Student: A tryptophan stands out in one helix of this site, on a TonB family protein from Alteromonadales. Our binder is a nanobody, numbered sequentially rather than by an antibody scheme.

The target is: MKHLALILLGFALVGCKSTPEKFLSTSAVKIEQAELSKYWLQKDDEFSFEISTRKTPTKNGTVFLNYLIDSNGEIFDAKIMNSTPNHSWDKFALKALENTKYINAESNPNKTPVIVTTKIDFEAK

The starting binder is: QVQLVESGGGLVQAEGSLRLSCLVSGDFFLALYMGWYRQAPGKQREFVARIGIFGGTEYADSVRGRFTISKDNSKKTLYLQMGSLQPEDTAVYYCRLTSSRVYWGQGTQVTVSS

Computed backbone of the complex, before any changes:
């Protein structure tokens, strides 16, 4: 009984790390994709994730994502704006975004939050 | 498996230009990043340029304004256009791709003579 309670408490503590709060140091600025690197840079680090254990789409595709990058570089409010063909790449686009970390660019020392729409082109295999 | 094959390196005079290519082949994985790194003799490998899946580009200070990274998804090719080359740009240039893991090419030699 006491040993099971300690184990369950440990799992509860680990689970609390999964929901960061949105932080805006100022009002978010709506920007074009070409300006993104002036504000926020994708952090390139080693990581692994599984794209899918099922088959990938068989036709090339394009997905437009709109999202907020907050003042901590965390992503919020992601939505699919347009997706061809037939939303077939949506899950992959959202998975890519979920695995993306942002750090502020040197040209954005104040960590200005942004709203941006980005285009992702997918190459089928 | 994903394979990266660089090409376009060679010997060039100072102030010259080269265009490096990196052809990506193998089983498909999402490429969150594609980039170029370089290693000069006796030095550690250093970042040159990268482009993220969401289109943002980033350059090392030493190459900003002289080098341009781009990609052509239909050709599965990453490019590095290098202009105003100087002897200190002499290095082996490596293509890097970040997906479910990090992949490296074997490198292409760039030699800039004075």
């Amino acid at each position: 009984m006491k040993h099971l309670a300690l184990i369950l408490l440990g799992f509860a503590l680990v689970g609390c790390k999964s929901t960061p709060e949105k932080f805006l140091s100022t009002s978010a600025v709506k920007i074009e994709q070409a300006e993104l690197s002036k504000y926020w840079l994708q952090k390139d680090d080693e990581f692994s994730f599984e794209i899918s254990t099922r088959k990938t789409p068989t036709k090339n595709g394009t997905v437009f994502l709109n999202y907020l990058i907050d003042s901590n570089g965390e992503i919020f409010d992601a939505k699919i704006m347009n997706s061809t063909p037939n939303h077939s790449w949506d899950k992959f686009a959202l998975k890519a975004l979920e695995n993306t970390k942002y750090i502020n660019a040197e040209s954005n020392p104040n960590k200005t939050p942004v709203i941006v729409t980005t285009k992702i082109d997918f190459e089928a295999k | 498996q994903v394979q990266l094959v660089e090409s376009g390196g060679g010997l060039v005079q100072a102030e010259g230009s080269l265009r490096l290519s990196c052809l990506v082949s193998g089983d498909f994985f999402l490429a969150l990043y594609m980039g170029w790194y370089r290693q000069a003799p006796g030095k550690q490998r250093e970042f040159v340029a990268r482009i993220g899946i969401f289109g943002g580009t980033e350059y090392a200070d030493s190459v900003r304004g002289r080098f341009t990274i781009s990609k052509d998804n239909s050709k599965k090719t990453l490019y590095l256009q290098m202009g105003s080359l100087q002897p200190e740009d002499t290095a082996v240039y490596y293509c890097r791709l970040t997906s479910s893991r990090v992949y490296w090419g074997q490198g292409t030699q760039v030699t800039v003579s004075s």

Tutor: That is the target's Trp89. The site also spans other helical residues, several strands and a loop carrying Asp44 and Phe49. Every structure and effect here comes from prediction, not measurement.

Student: Tell me what Y33F with G52A does to affinity for the target.

Tutor: It raises predicted affinity, and this design becomes the baseline. In CDR1, Phe33 gives up the tyrosine's hydrogen bonds to the target backbone but still rests against the target's Gln42, Lys43 and Asp44, so the hydroxyl seems dispensable. In CDR2, Ala52 adds a methyl group against Gln42, which glycine only grazes. Either change could be responsible.

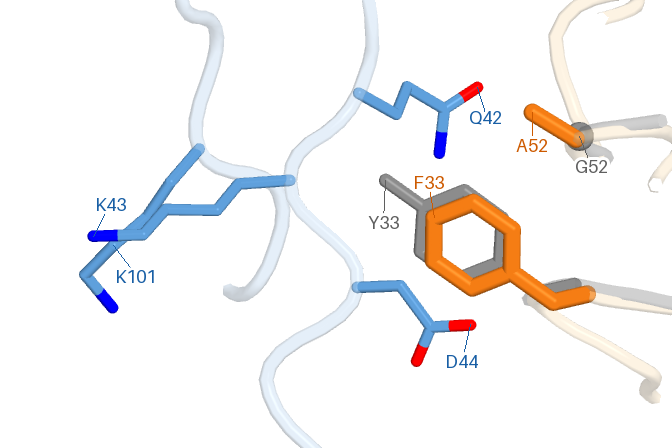
Y33F and G52A beside target Gln42, Lys43 and Asp44, with old side chains gray, new ones orange and target residues blue. In every panel, a dashed line is a polar contact in that particular model; only those that persist from model to model count as bonds in the text.

Student: How would F28Y with I53K change the interaction?

Tutor: It would weaken it sharply, by prediction, leaving no reliable pose. The binder's Phe28 only brushes the target's Glu123, while its Ile53 lies against the target's Ile120. A charged lysine plausibly suits that hydrophobic neighbour poorly, though the tyrosine may contribute.

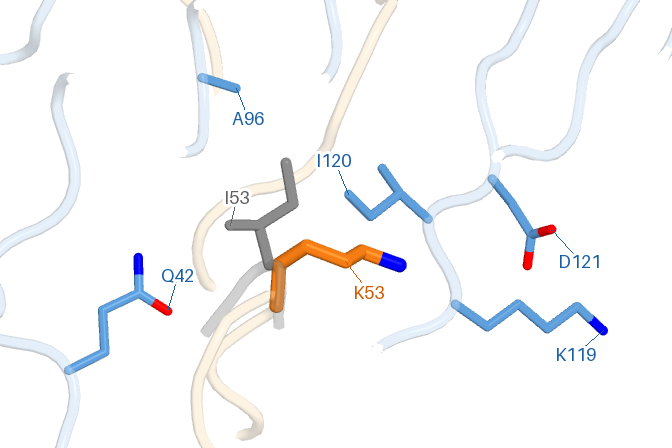
I53K near target Lys119, Ile120 and Asp121.

Student: Characterise the binding outcome of F28K with F33R.

Tutor: Severely impaired binding is predicted, again without a trustworthy pose. Arginine might seem a match for the target's Asp44, but it replaces a ring that also covers Gln42 and Lys43, and the latter could repel it. The lysine at binder position 28 clouds that inference.

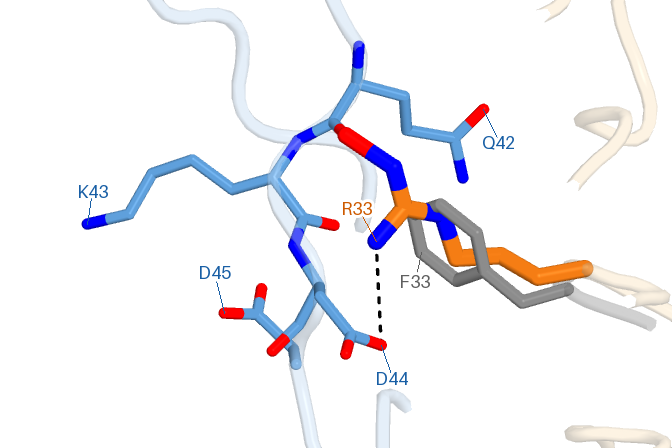
F33R near target Gln42, Lys43, Asp44 and Asp45.

Student: Is a design with F29L, F33L and F54P expected to keep, gain or lose binding?

Tutor: It is likely to lose a great deal, and the model cannot place it with confidence. The binder loses the ring at 29 against target Trp89, the ring at 33 against the Gln42 stretch, and the ring at 54 among target Leu65, Ala96, Leu97 and Ile120. Proline also lacks a backbone NH, which could disrupt hydrogen bonding at 54.

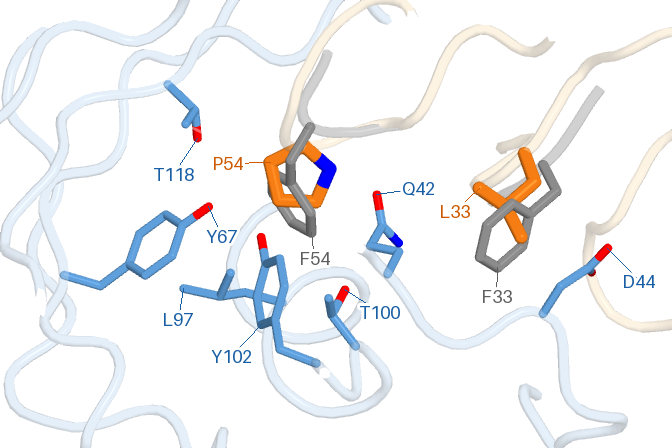
F54P and F33L with target Gln42, Asp44, Leu97 and Tyr102.

Student: Is L30F with L32N and T57I predicted to improve on the baseline?

Tutor: Yes, an improvement in the model, and all three carry forward. Phe30 keeps the leucine's contacts with target Phe49 and Phe122 and also reaches Ile51 and Ala96, suggesting room for a larger hydrophobic group. Asn32 gives up contact with Phe49, and the binder's Ile57 forms a backbone hydrogen bond to target Ser37. Their separate shares are unknown.

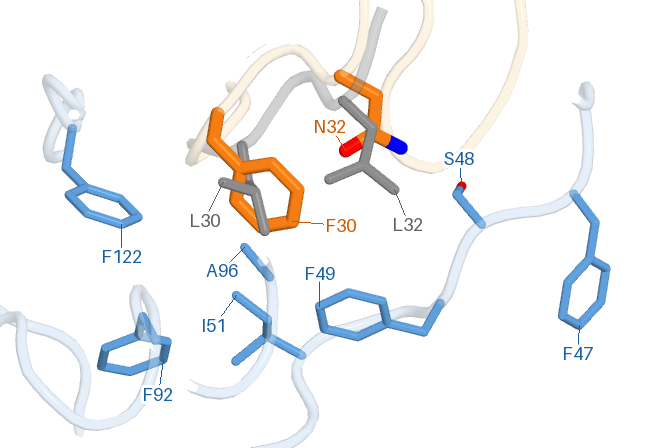
L30F and L32N among target Ser48, Phe49, Ile51 and Phe122.

Student: Does the binder bind better with F30L and S99I?

Tutor: No, worse, as modelled. Leu30 retains only target Phe122, which fits the idea that a ring fills this spot better. In CDR3, Ile99 loses the serine's backbone hydrogen bond to target Ser48, and the binder's Phe29 also leaves Trp89.

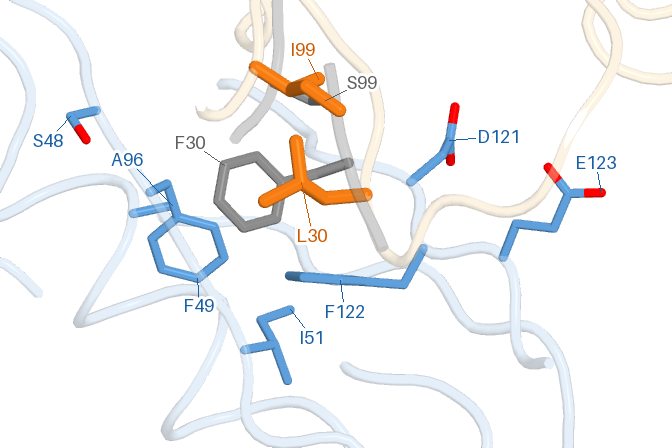
F30L and S99I near target Ser48, Phe49 and Phe122.

Student: Tell me what F54H with G56Y does to affinity.

Tutor: It lowers predicted affinity greatly, and no dependable pose emerges. Histidine is smaller and more polar than the phenylalanine lying against target Ala96, Leu97 and Ile120. Tyrosine adds bulk where the binder's Gly56 skims target Ser37, and may strain the CDR2 turn. Either could be at fault.

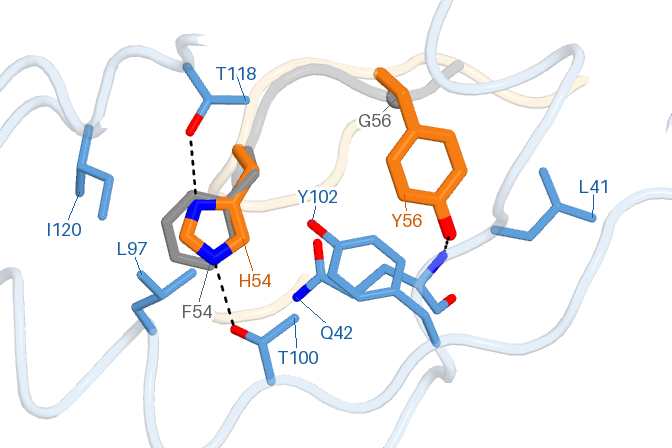
F54H and G56Y near target Leu41, Gln42, Leu97 and Ile120.

Student: How would F54M with E58Y change the interaction?

Tutor: It would be expected to weaken it greatly. Met54 still touches target Ala96, Leu97, Thr100 and Ile120, but loses Gln42 and Thr118; a flexible chain perhaps fills the space less well than a flat ring. The binder's Tyr58 stays on target Leu41 and adds a hydrogen bond to the Gln42 backbone, yet the design still falls.

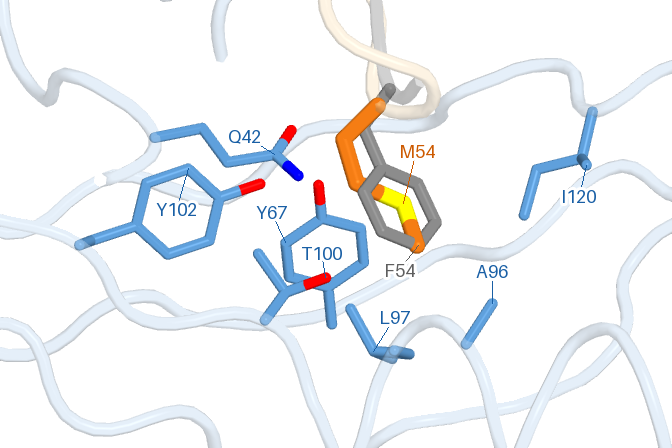
F54M among target Gln42, Ala96, Leu97, Thr100 and Ile120.

Student: Characterise the outcome of F29L with R96E.

Tutor: Impaired binding, in the prediction. Leu29 preserves the contacts with target Ile51, Thr56 and Trp89. The binder's Arg96, however, forms salt bridges with target Asp44 and Glu46, and Glu96 makes no lasting contact. Putting a negative charge beside that acidic loop is the likelier cause.

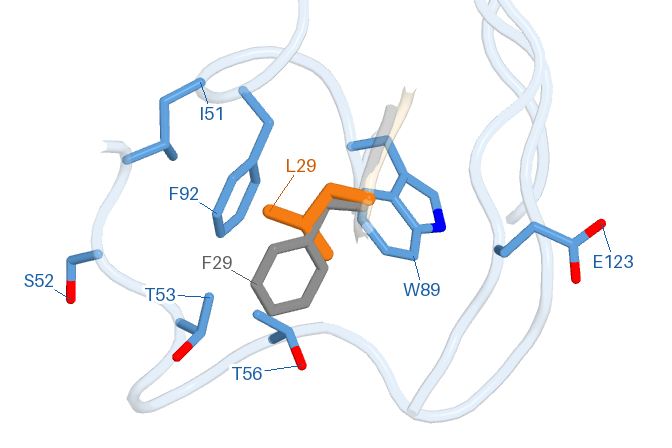
F29L beside target Ile51, Thr56, Trp89 and Glu123.

Student: Should F54M with R101Y keep, gain or lose binding?

Tutor: It is likely to lose binding. Neither arginine nor tyrosine at binder position 101 touches the target steadily, while Met54 loses target Gln42, Thr100 and Thr118. That points toward the missing ring, although an indirect effect through CDR3 remains possible.

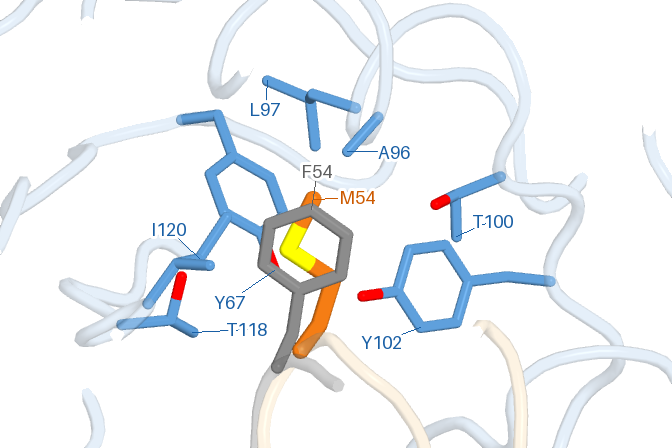
F54M with target Leu97, Thr100, Thr118 and Ile120.

Student: Is F30Y with N32I and F33L predicted to beat the baseline?

Tutor: No, a predicted step backward. Tyr30 holds target Ile51 and Phe122 but loses Phe49 and Ala96. Ile32, like the asparagine, makes only glancing contact, and Leu33 keeps just Asp44 from the stretch the ring covers. With so much altered, no single change can be blamed.

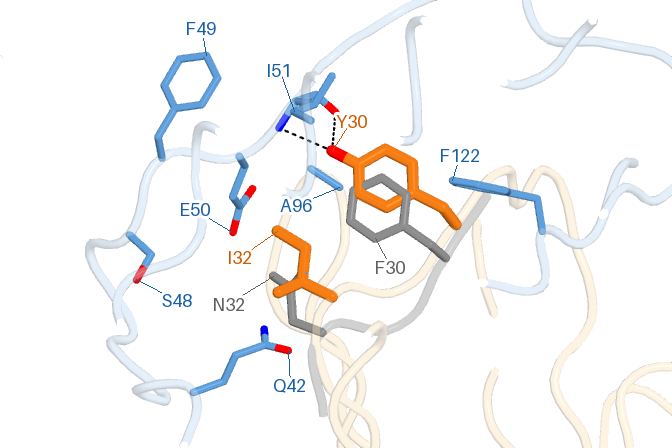
F30Y and N32I near target Gln42, Phe49, Ile51 and Phe122.

Student: Does it bind better with F33L and S99L?

Tutor: No, the model has it binding worse. Leu33 trades target Lys43 for Phe47, and Leu99 moves its backbone hydrogen bond from target Ser48 to Phe49. The binder's Phe54 also loses hold of Gln42. The leucines may seat the loops less favorably, but these exchanges give no clear cause.

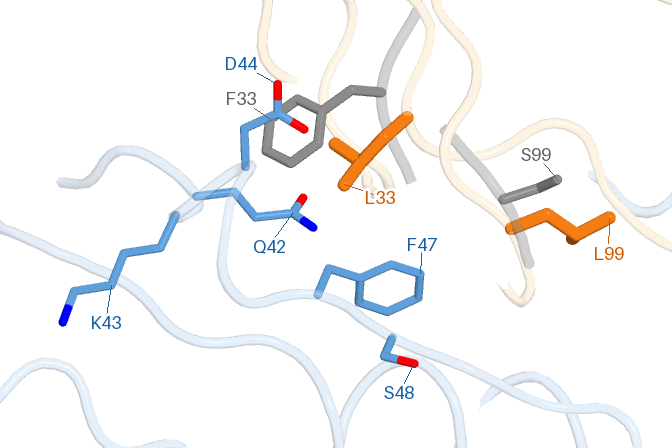
F33L and S99L beside target Gln42, Lys43, Phe47 and Ser48.

Student: Tell me what F30Y with S100T does to affinity.

Tutor: It raises computed affinity, giving a new baseline. Tyr30 keeps the phenylalanine's hydrophobic partners, adds target Ser48 and Ile120, and hydrogen bonds to the Phe49 backbone. The binder's Thr100 settles against target Ser48 and Glu50, which serine only grazes, and its Asn32 now bonds to the backbone of target Glu46 and Phe47. F30Y also appears in the weaker design with Ile32 and Leu33, so its value may depend on its neighbours, or the threonine may supply the gain.

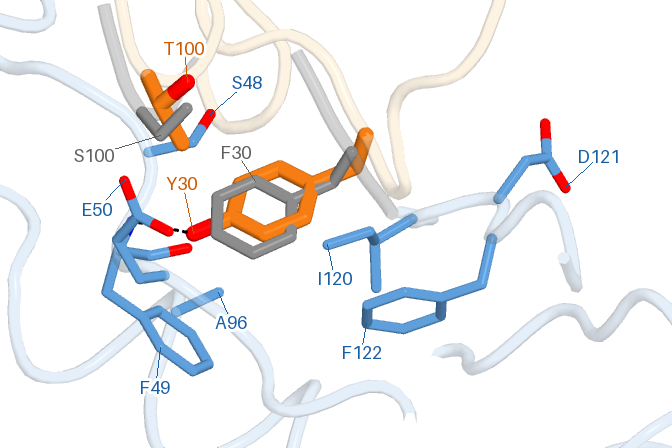
F30Y and S100T near target Ser48, Phe49, Glu50 and Phe122.

Student: How would F54I with I57L and R96A change the interaction?

Tutor: It would weaken it drastically in the model, with no credible pose. The binder loses the ring against target Leu65, Leu97 and Ile120, as well as the salt bridge from its Arg96 to target Asp44. Position 57 meets target Ser37 through backbone, which leucine could in principle preserve, so the other changes look more suspect.

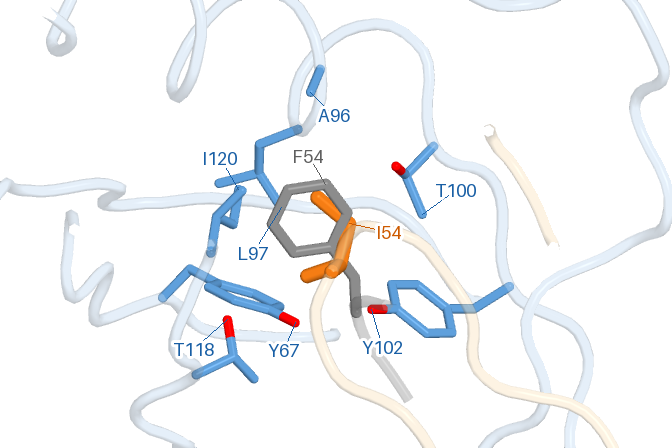
F54I among target Ala96, Leu97, Tyr102 and Ile120.

Student: Characterise the outcome of F29L with N32S.

Tutor: Predicted binding is impaired, and the pose shifts. Leu29 touches only target Glu123, leaving Ile51, Trp89 and their neighbours. Ser32 may be too short for the asparagine's hydrogen bonds to target Glu46, Phe47 and Ser48, all of which vanish. The binder's Tyr30 loses its bonds to that loop too, suggesting that these CDR1 residues support one another.

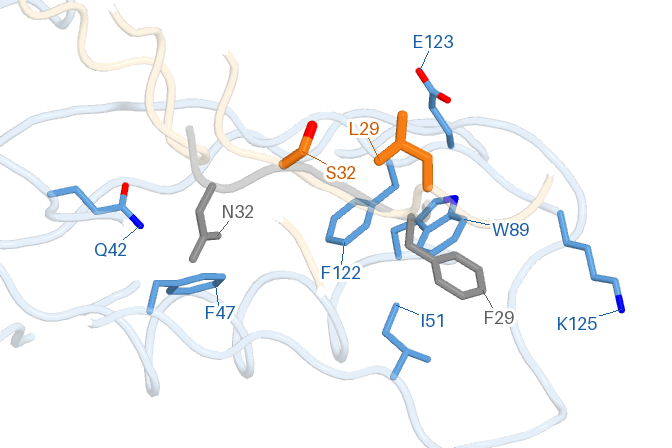
F29L and N32S with target Phe47, Ile51, Trp89 and Glu123.

Student: Should D27N with F54M keep, gain or lose binding?

Tutor: It is likely to lose binding. Asn27 still lies against target Lys125, though without a complementary charge. Met54 keeps its backbone hydrogen bonds but no longer reaches target Leu65. Each design with methionine here falls short, which hints at a preference for the ring, though the change never comes alone.

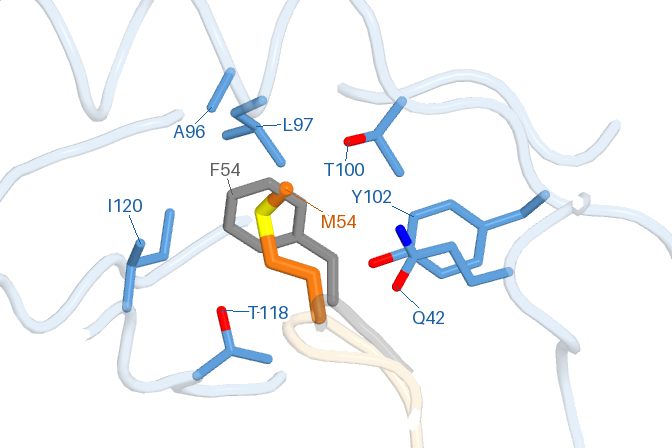
F54M near target Gln42, Leu97, Tyr102 and Ile120.

Student: Is F33A with T100F and R101I predicted to be an improvement?

Tutor: No, a large step backward in the prediction. Ala33 abandons target Gln42, Lys43 and Asp44, presumably being too small to cover them. The binder's Phe100 keeps target Glu50 but loses Ser48, and Ile101 drops a faint contact with Phe47. Across the interface, the binder's Phe29 comes off Trp89 while Tyr30 moves onto it, so CDR1 appears to rearrange.

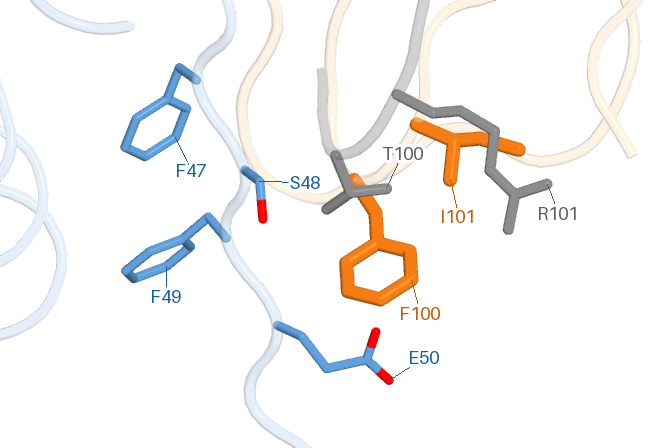
T100F and R101I beside target Phe47, Ser48, Phe49 and Glu50.

Student: Does it bind better with F28Y and E58K?

Tutor: No, far worse, as computed. Tyr28 sits more firmly on target Glu123, and Lys58 trades the glutamate's contact with target Leu41 for a salt bridge to Asp44. The binder's Tyr30 loses target Ile120, and its Phe54 swaps some partners, but the contacts do not explain so large a fall.

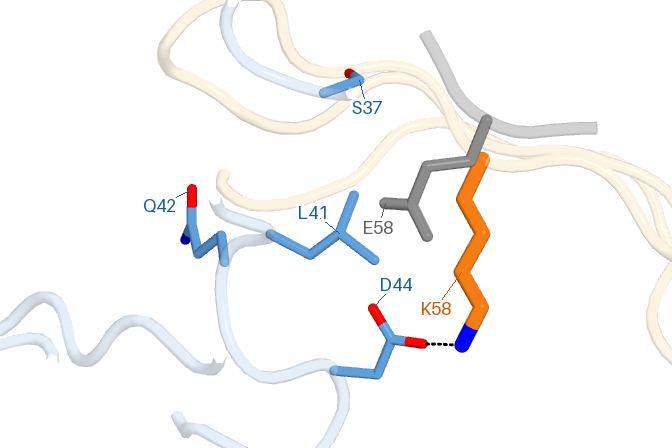
E58K near target Leu41, Gln42 and Asp44.

Student: Tell me what F29L with A52G does to affinity.

Tutor: It lowers predicted affinity greatly. Leu29 keeps target Trp89 but loses Ile51, Thr53 and the backbone hydrogen bond with Glu123. Gly52 hardly meets target Gln42, and the binder's Tyr30 parts from Ser48 and Ala96. Trimming both side chains may loosen the fit in CDR1 and CDR2 together.

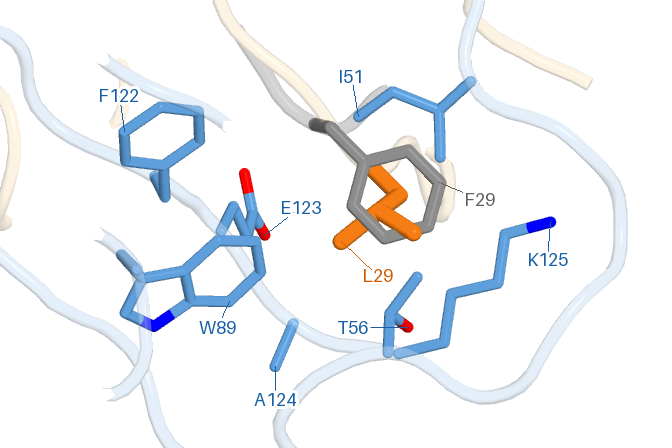
F29L with target Ile51, Thr56, Trp89 and Glu123.

Student: Which design comes out best overall?

Tutor: The baseline reached with F30Y and S100T. Relative to the start, it carries L30Y, L32N, Y33F, G52A, T57I and S100T. Its predicted binding is far better, though the modelled interface is only moderately confident.

Its sequence is: QVQLVESGGGLVQAEGSLRLSCLVSGDFFYANFMGWYRQAPGKQREFVARIAIFGGIEYADSVRGRFTISKDNSKKTLYLQMGSLQPEDTAVYYCRLTSTRVYWGQGTQVTVSS

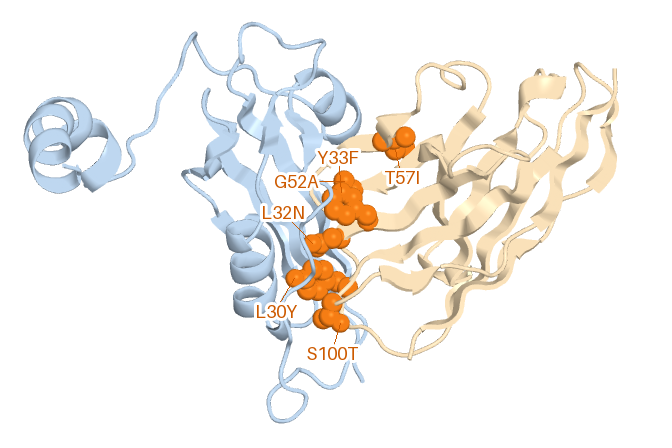
The whole final complex, with the target pale blue, the binder pale orange and side chains that differ from the start as orange spheres.

Student: What does this target want from a binder?

Tutor: The predictions favor aromatic rings at binder positions 29, 30, 33 and 54. Phe29 covers target Ile51 and Trp89, Tyr30 lies among Phe49, Ala96 and Phe122, Phe33 spans Gln42 to Asp44, and Phe54 meets Leu65, Leu97 and Ile120. Beside it, the binder keeps a small Ala52 and a hydrophobic Ile53.

Along the target's loop from Asp44 to Glu50, they favor polar partners on the binder: Arg96 for the salt bridge, Asn32 and Ser99 for hydrogen bonds, and a compact Thr100.

They disfavor designs that replace those rings with aliphatic or more polar residues such as histidine and arginine, put a charge at 53, remove the positive charge at 96, or put a bulky hydrophobic residue at 99. A new salt bridge or hydrogen bond is no guarantee of better predicted binding. Because the changes always come in groups, each preference for a single position remains an inference.